User: The target is the ferredoxin subunit of a bifunctional 3-phenylpropionate/cinnamic acid dioxygenase, and the binder is a nanobody.

Target sequence: MTAESSSENTRWVRVCAVGDLDDDDAVRLDSRPPVSVFRSNGEYFCVDDTCTHETYSLADGWIENCVVECPLHMAKFCLRTGRPLNPPATTAVGTHPVRIEGGDIHVGLPDSYELKEGARSGTA

Starting nanobody: QVQLVESGGGLVRTGGSLRLSCAASGSISSIFLAKWYRQAPGLQREWIATIARSGRVYYASSVEGRFTGSRENEETVYLYLNNLEPEDTAVYYCEVYLNRRRESYWGQGTQVTVSS

Folding the sequences together gives this model.
Amino acid sequence: MTAESSSENTRWVRVCAVGDLDDDDAVRLDSRPPVSVFRSNGEYFCVDDTCTHETYSLADGWIENCVVECPLHMAKFCLRTGRPLNPPATTAVGTHPVRIEGGDIHVGLPDSYELKEGARSGTA
Amino acid sequence: QVQLVESGGGLVRTGGSLRLSCAASGSISSIFLAKWYRQAPGLQREWIATIARSGRVYYASSVEGRFTGSRENEETVYLYLNNLEPEDTAVYYCEVYLNRRRESYWGQGTQVTVSS
Repeated sequence: MTAESSSENTRWVRVCAVGDLDDDDAVRLDSRPPVSVFRSNGEYFCVDDTCTHETYSLADGWIENCVVECPLHMAKFCLRTGRPLNPPATTAVGTHPVRIEGGDIHVGLPDSYELKEGARSGTA
Repeated sequence: QVQLVESGGGLVRTGGSLRLSCAASGSISSIFLAKWYRQAPGLQREWIATIARSGRVYYASSVEGRFTGSRENEETVYLYLNNLEPEDTAVYYCEVYLNRRRESYWGQGTQVTVSS
């Protein structure tokens, strides 16, 4: 028995232009599960958008120093690792890679994530 | 110099409805996040709804399905109170955040009284 194999394909999805996302702000992708891209202290992060304590959008939360706080509770998550930093949250949110290419923000999502809009573009 | 004006409270019969309003005034003000609370006599203040910048609304289980929050515009939010019961009698408060900082502003409250 081994758990070393993780061979999920990653799809790179364009989110927005770099200029469309201000520091300490977020852009939500309406994927399933939804994800959000955050900018804080000039760094970019992508995490699952649903707070693990209750079903709230983290993109609606407070963002400060690479941390997001759930809008209804004082649950904070590190944007870098997805880990909760304080009660009431005890379960991490998933994280996803971010790349800046040609002035655009891209995120890498597993194939299991369903995209809603704009998926009709042909292959490059 | 930011002022919150809560309004829409009053006396209604059981089963009645009210619309509460919370408006930010003063300088240029955009509501980042608004929370509604209520406090009945002798009880602790209870959170009942949050209206996010996106327009998404989150409810306490005690009011879900009966109360509806909405955002009118950048300066005003509403709370619709439907199918009211005597247990909903309380002073209702609006707490507003005008930016991503945690500083908030409170109104003076509006009384809701539900008679049998």

What is the site like?

Advisor: It combines the target's acidic D24, D25, D60 and E69 with hydrophobic surface from Y56, W62, P71 and L72. Numbering is sequential along each chain, not an antibody scheme. All structures and binding changes here are computed by a model rather than measured.

User: The starting nanobody is the parent sequence until a mutant beats it. Its Y58, in CDR2, lies against the target's Y56 and L72 and hydrogen-bonds to D60 and the S57 backbone. What does Y58R do?

Advisor: By the model, this mutant is less likely to bind. It has no reliable placement on the target, so the cause is uncertain, though a long, charged side chain may suit that hydrophobic surface poorly.

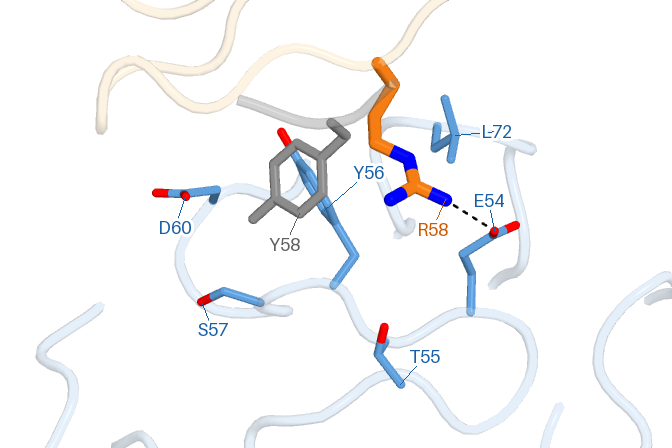
Y58R near the target's Y56, S57, D60 and L72, with the old side chain gray, the new one orange and target residues blue. Throughout, dashed lines are the polar contacts of just the one model drawn; the text follows the consensus of the predictions, so the two can differ.

User: In CDR3, R102 forms a salt bridge with the target's E69 and sits near its like-charged K76. What about R102P?

Advisor: The predicted chance of binding falls, and the model cannot settle on a pose. Proline cannot make that salt bridge and may also constrain the loop.

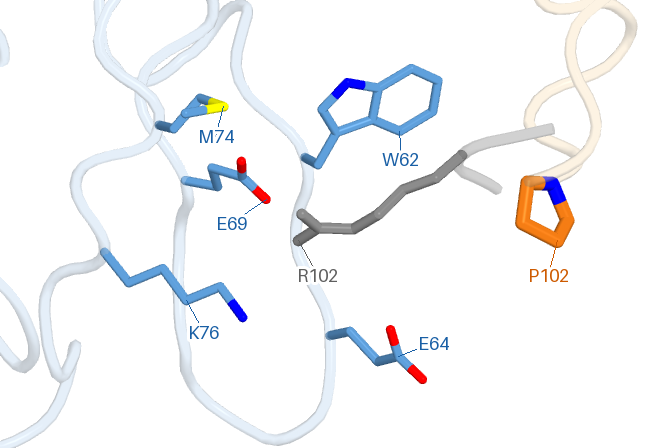
R102P near the target's W62, E69 and K76.

User: L33 in CDR1 touches the target's P71, and R100 in CDR3 rests against D24, hydrogen-bonding to its backbone. What if L33M and R100P are combined with Y58F?

Advisor: The model finds binding far less likely. With three replacements and no trustworthy pose, the blame cannot be divided.

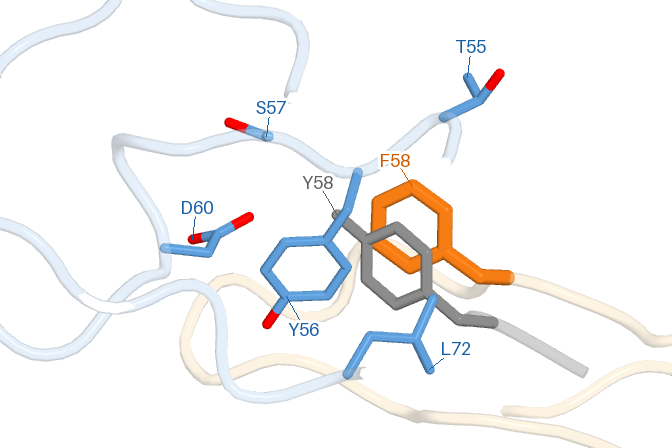
Y58F, one of the three replacements, near the target's Y56, S57, D60 and L72.

User: And Y58F alone, removing the hydroxyl from the ring beside the target's S57 and D60?

Advisor: This mutant is less likely to bind, by the model, and its placement is uncertain. One inference is that a ring here fits better when it can also hydrogen-bond.

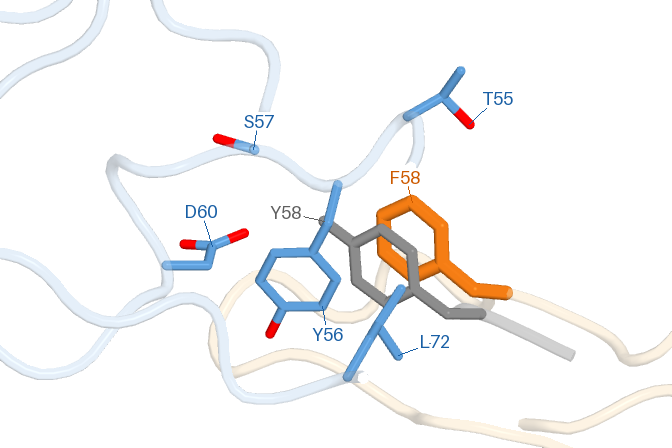
Y58F alone, beside the target's Y56, S57, D60 and L72.

User: How does R102K fare, at the salt bridge to the target's E69?

Advisor: The model makes it more likely to bind, and it becomes the parent sequence. Lysine keeps the bridge, remains near K76 and adds contact with the target's W62. Its slimmer chain may lie along that ring while still delivering the charge.

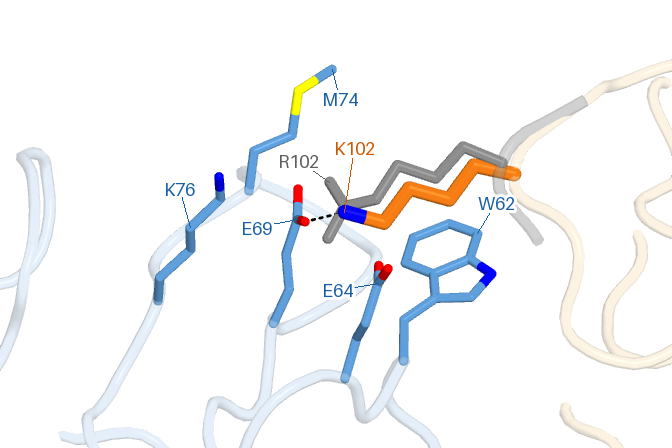
R102K among the target's W62, E69 and K76.

User: The binder's R56 in CDR2 forms a salt bridge with the target's D60 and touches S57 and the like-charged R28. What happens with R56N?

Advisor: Binding is about equally likely, by the model, so R56 stays. Asparagine hydrogen-bonds to D60. Losing the salt bridge may be offset by relieving repulsion from R28.

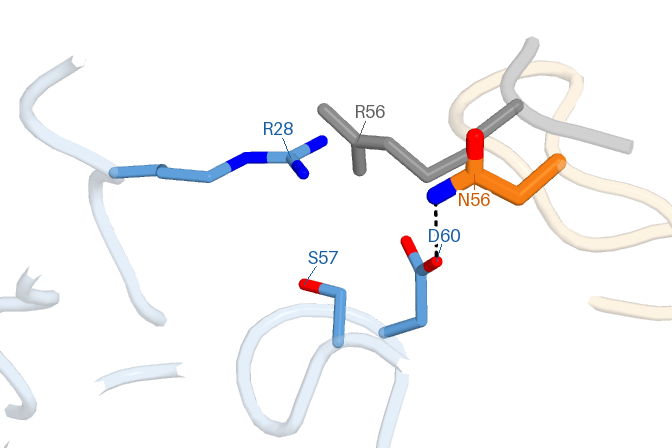
R56N with the target's R28, S57 and D60.

User: Y97 in CDR3 lies against the target's W62. What about Y97R?

Advisor: It lowers the modelled likelihood of binding. Arginine still touches W62, and K102 gains a salt bridge to the target's E64. However, the binder's L33 loses P71, R56 loses its packing against S57, and R100 loses its bond to the D24 backbone. An aromatic ring may seat the interface better.

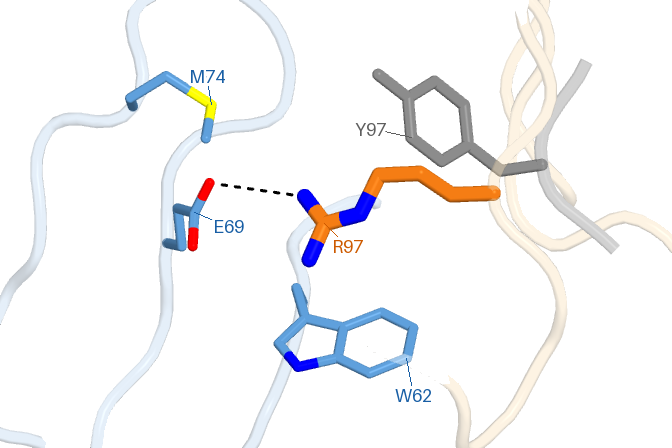
Y97R near the target's W62, E69 and M74.

User: The binder's K35 hydrogen-bonds to the target's P71 backbone, T50 only grazes L72, and V57 has no consistent contact. What do K35L, T50L and V57T do together?

Advisor: This mutant is more likely to bind, by the model, and all three replacements enter the parent sequence. L50 nestles against the target's Y56, P71 and L72, while L35 and T57 make no lasting contact. Better filling of that hydrophobic patch is a plausible reason, but no mutant isolates T50L.

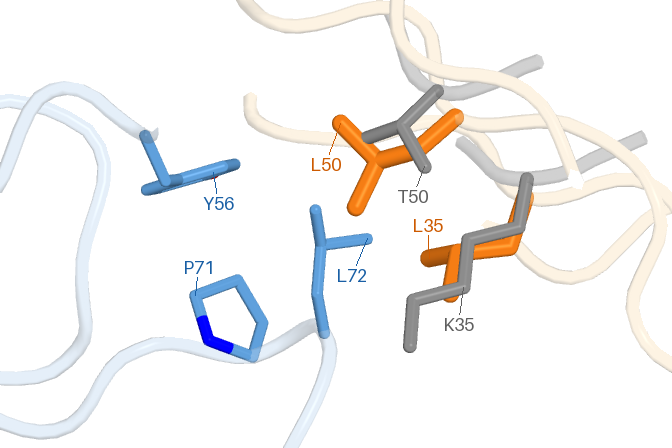
T50L and K35L near the target's Y56, P71 and L72.

User: Now L33 touches the target's W62 and P71, R100 forms a salt bridge with D25, and K102 meets W62 and E69. What about L33M, R100Y and K102Y?

Advisor: Predicted binding becomes far less likely, and the pose shifts. M33 keeps both contacts, but Y100 finds no stable partner and Y102 only brushes the target's E64. The binder's R101 reaches W62, while Y58 leaves L72. Losing two salt bridges probably contributes, though the replacements act together.

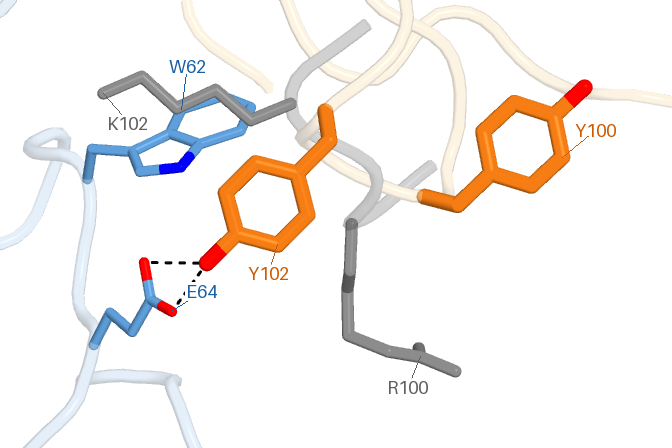
R100Y and K102Y near the target's W62 and E64, with the old binder laid onto the new pose.

User: What does R100F do by itself, at the residue paired with the target's D25?

Advisor: The model rates it less likely to bind. Phenylalanine makes no consistent contact with the target, which suggests this acidic edge favors a charge over a hydrophobic ring.

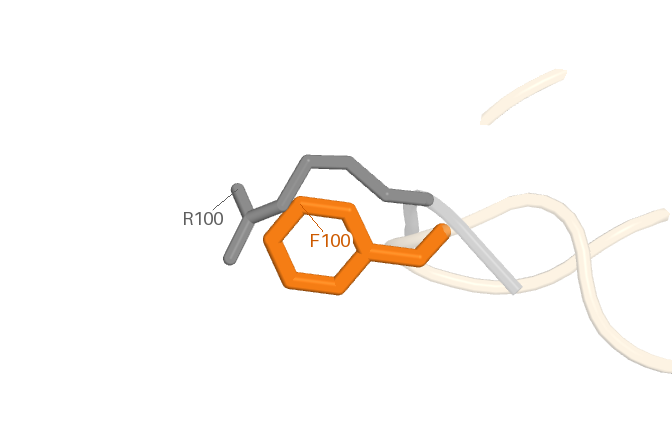
R100F with the old binder laid onto the new pose and no target residue close enough to draw.

User: In CDR2, L50 meets the target's Y56, P71 and L72, S54 hydrogen-bonds to D60, and Y58 contacts Y56, L72 and the S57 backbone. How about L50F, S54T and Y58K?

Advisor: They make binding much less likely, by the model. F50 loses the target's Y56, T54 only skims D60, and K58 touches Y56 and hydrogen-bonds to T55 but gives up L72 and S57. The binder's R56 also loses its hydrogen bond to S57. The loop seems to fit less well overall, with no single culprit established.

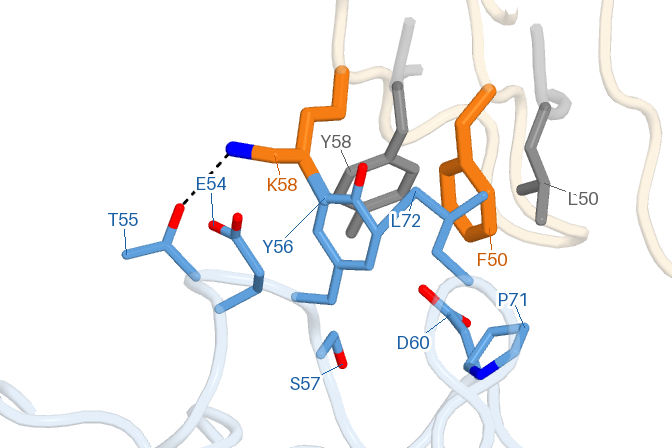
Y58K and L50F near the target's T55, Y56, P71 and L72.

User: And R100I, in place of the arginine contacting the target's D25?

Advisor: Its modelled chance of binding is lower. Isoleucine touches the target's W62 instead, while the binder's R56 loses its hydrogen bond to S57 and Y58 loses L72. The hydrophobic contact apparently cannot replace the salt bridge.

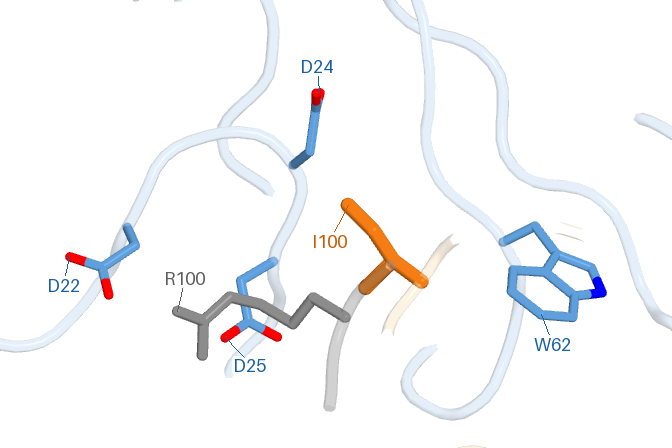
R100I near the target's D24, D25 and W62.

User: K102 lies along the target's W62 and pairs with E69. What does K102P do?

Advisor: By the model, the mutant is less likely to bind. Proline makes only glancing contact with W62 and none with E69. As with R102P, the position seems to need reach and positive charge.

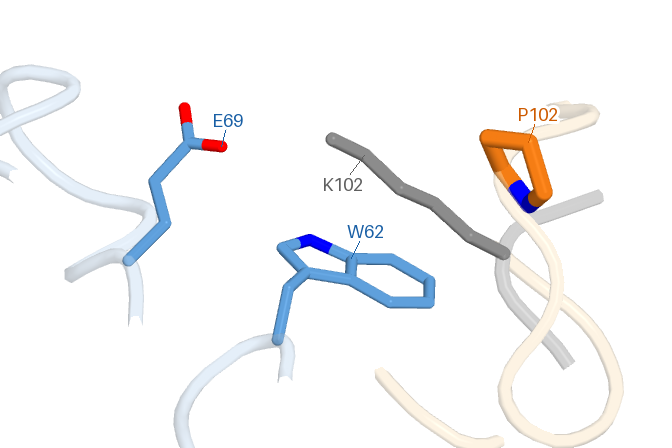
K102P with the target's W62 and E69.

User: The binder's L33 contacts the target's W62 and P71, A52 sits against D60, and Y97 touches W62. What about L33I, A52N and Y97M?

Advisor: Binding is predicted to be far less likely, and no dependable pose emerges. Reshaping several close contacts at once may spoil the fit, but the individual effects are unknown.

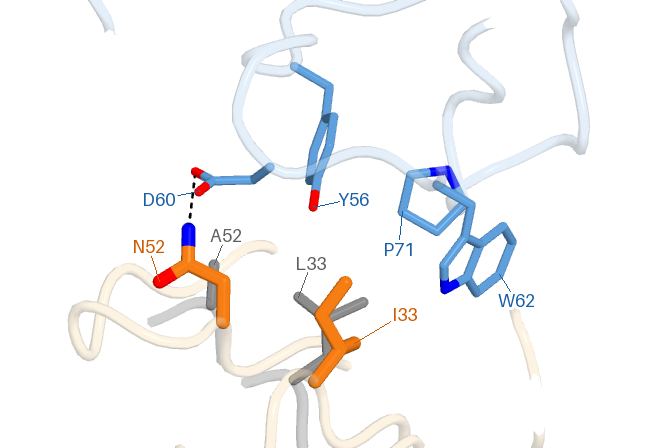
L33I and A52N near the target's D60, W62 and P71.

User: Y58 still rests against the target's Y56 and L72 and bonds to the S57 backbone. What happens with Y58G?

Advisor: The model finds this mutant more likely to bind, and it becomes the parent sequence. Glycine hardly reaches Y56 or L72, and the binder's F32 leaves W62. However, the binder's R56 now lies against the target's Y56, and R100 gains a backbone-to-backbone hydrogen bond with I63. Removing the ring may let the nanobody settle differently, an option the bulky arginine and phenylalanine would not offer. Those were tried before L50 arrived, so context may matter too.

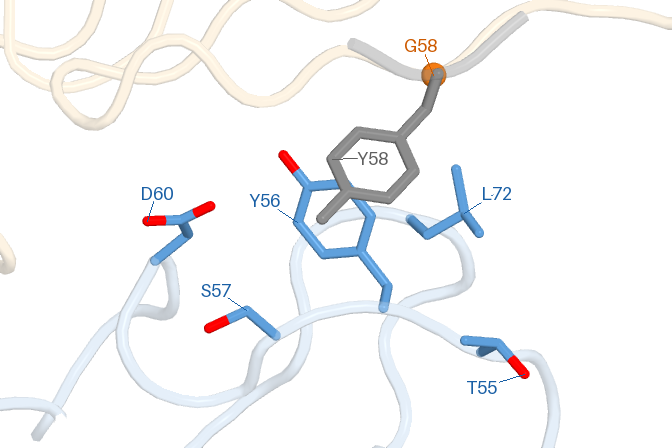
Y58G near the target's Y56, S57, D60 and L72.

User: What about Y97F, at the ring touching the target's W62?

Advisor: The predicted likelihood of binding is essentially unchanged, and Y97 stays. Phenylalanine keeps the W62 contact, suggesting that the ring matters more than its hydroxyl.

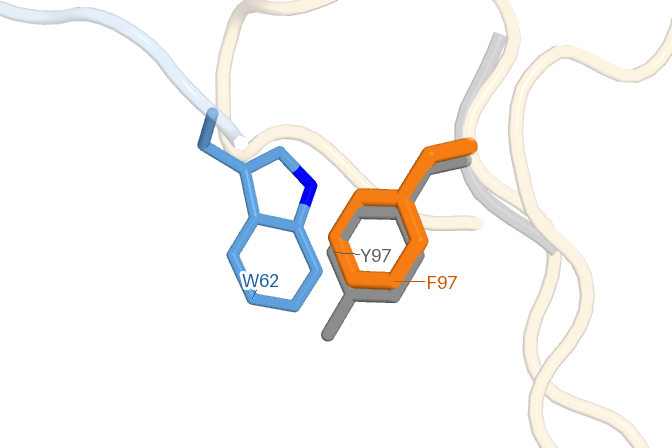
Y97F beside the target's W62.

User: L33 meets the target's W62 and P71, A52 meets D60, and G58 grazes Y56 and L72. What do L33S, A52I and G58I do?

Advisor: The mutant is far less likely to bind, by the model. S33 scarcely reaches W62, I52 touches D60 and P71, and I58 contacts Y56 and L72. The binder's R101 gains the target's D24 and R56 moves away from R28, but F32 loses G61 and S54 loses its hydrogen bond to D60. Added bulk in CDR2 and lost packing at position 33 could both contribute.

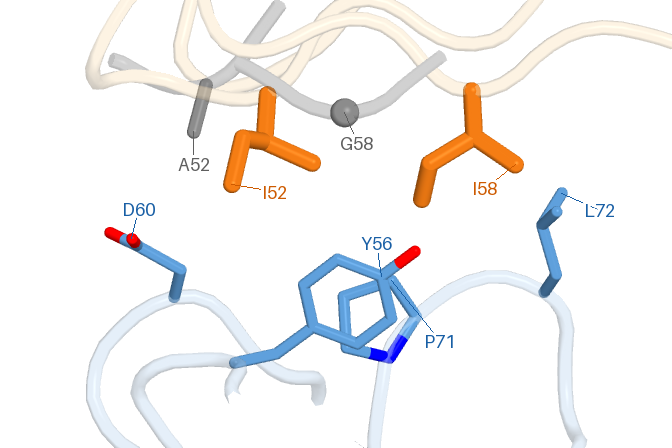
A52I and G58I near the target's Y56, D60, P71 and L72.

User: R100 now forms a salt bridge with the target's D25, touches A26 and I63, and hydrogen-bonds to the backbones of A59, G61 and I63. L33 and Y97 both contact W62, and L33 also P71. How about L33F, Y97F and R100H?

Advisor: The modelled chance of binding drops sharply, with no credible pose. Y97F alone makes little difference, so suspicion falls on the other two or on the combination. Histidine is shorter than arginine and mostly uncharged.

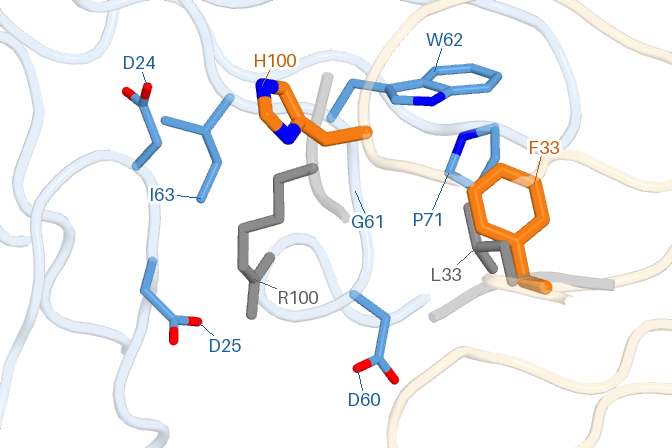
R100H and L33F near the target's D25, G61, W62, I63 and P71.

User: And R100W alone, within that same network around the target's D25?

Advisor: By the model, binding is far less likely, and the nanobody cannot be placed reliably. Tryptophan presumably cannot reproduce arginine's charge and multiple hydrogen bonds.

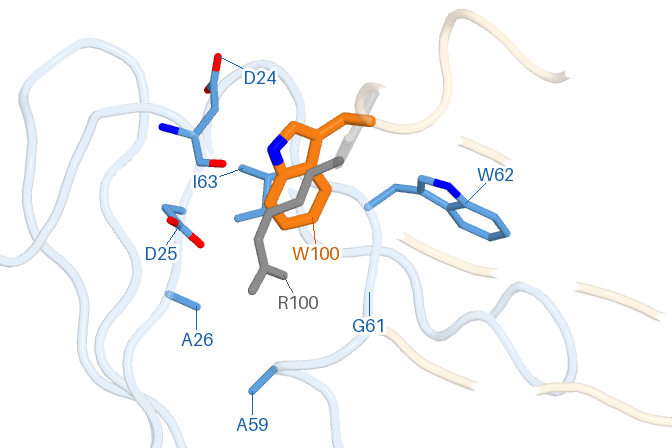
R100W laid onto the parent's pose, near the target's D25, A59, G61 and I63.

User: Which design is best overall?

Advisor: The one carrying K35L, T50L, V57T, Y58G and R102K. By the model, it is far more likely to bind than the starting nanobody, and its interface is confidently predicted.

Final sequence: QVQLVESGGGLVRTGGSLRLSCAASGSISSIFLALWYRQAPGLQREWIALIARSGRTGYASSVEGRFTGSRENEETVYLYLNNLEPEDTAVYYCEVYLNRRKESYWGQGTQVTVSS

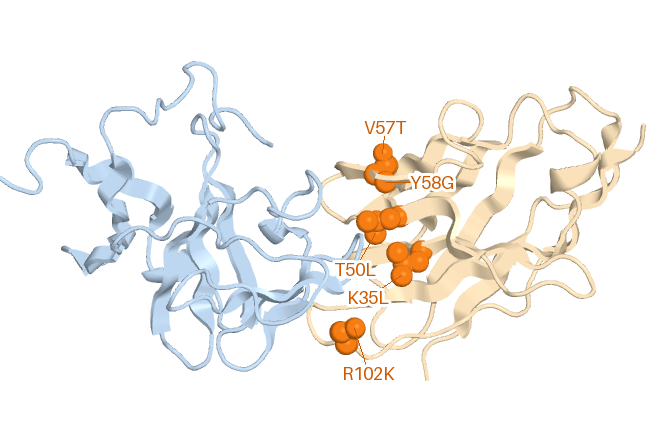
The whole final complex, with the target pale blue, the binder pale orange and side chains that differ from the start as orange spheres.

User: What does this target want from a binder?

Advisor: The predictions favor positive charges placed at its acidic residues: arginine at binder position 100 for the target's D25 and nearby backbone, and lysine at 102 for E69 and W62. The target's D60 takes polar partners, serine at 54 and arginine or asparagine at 56, with A52 and F32 close by.

They also favor hydrophobic cover for the target's Y56, W62, P71 and L72, supplied by the binder's L33, framework W47, L50 and an aromatic ring at 97. With L50 present, glycine is preferred to tyrosine at 58. The evidence for leucine at 33 and 50 is less direct, since those positions change only in combinations.

The predictions argue against hydrophobic replacements at 100, proline at 102, arginine at 97, and arginine or phenylalanine in place of Y58.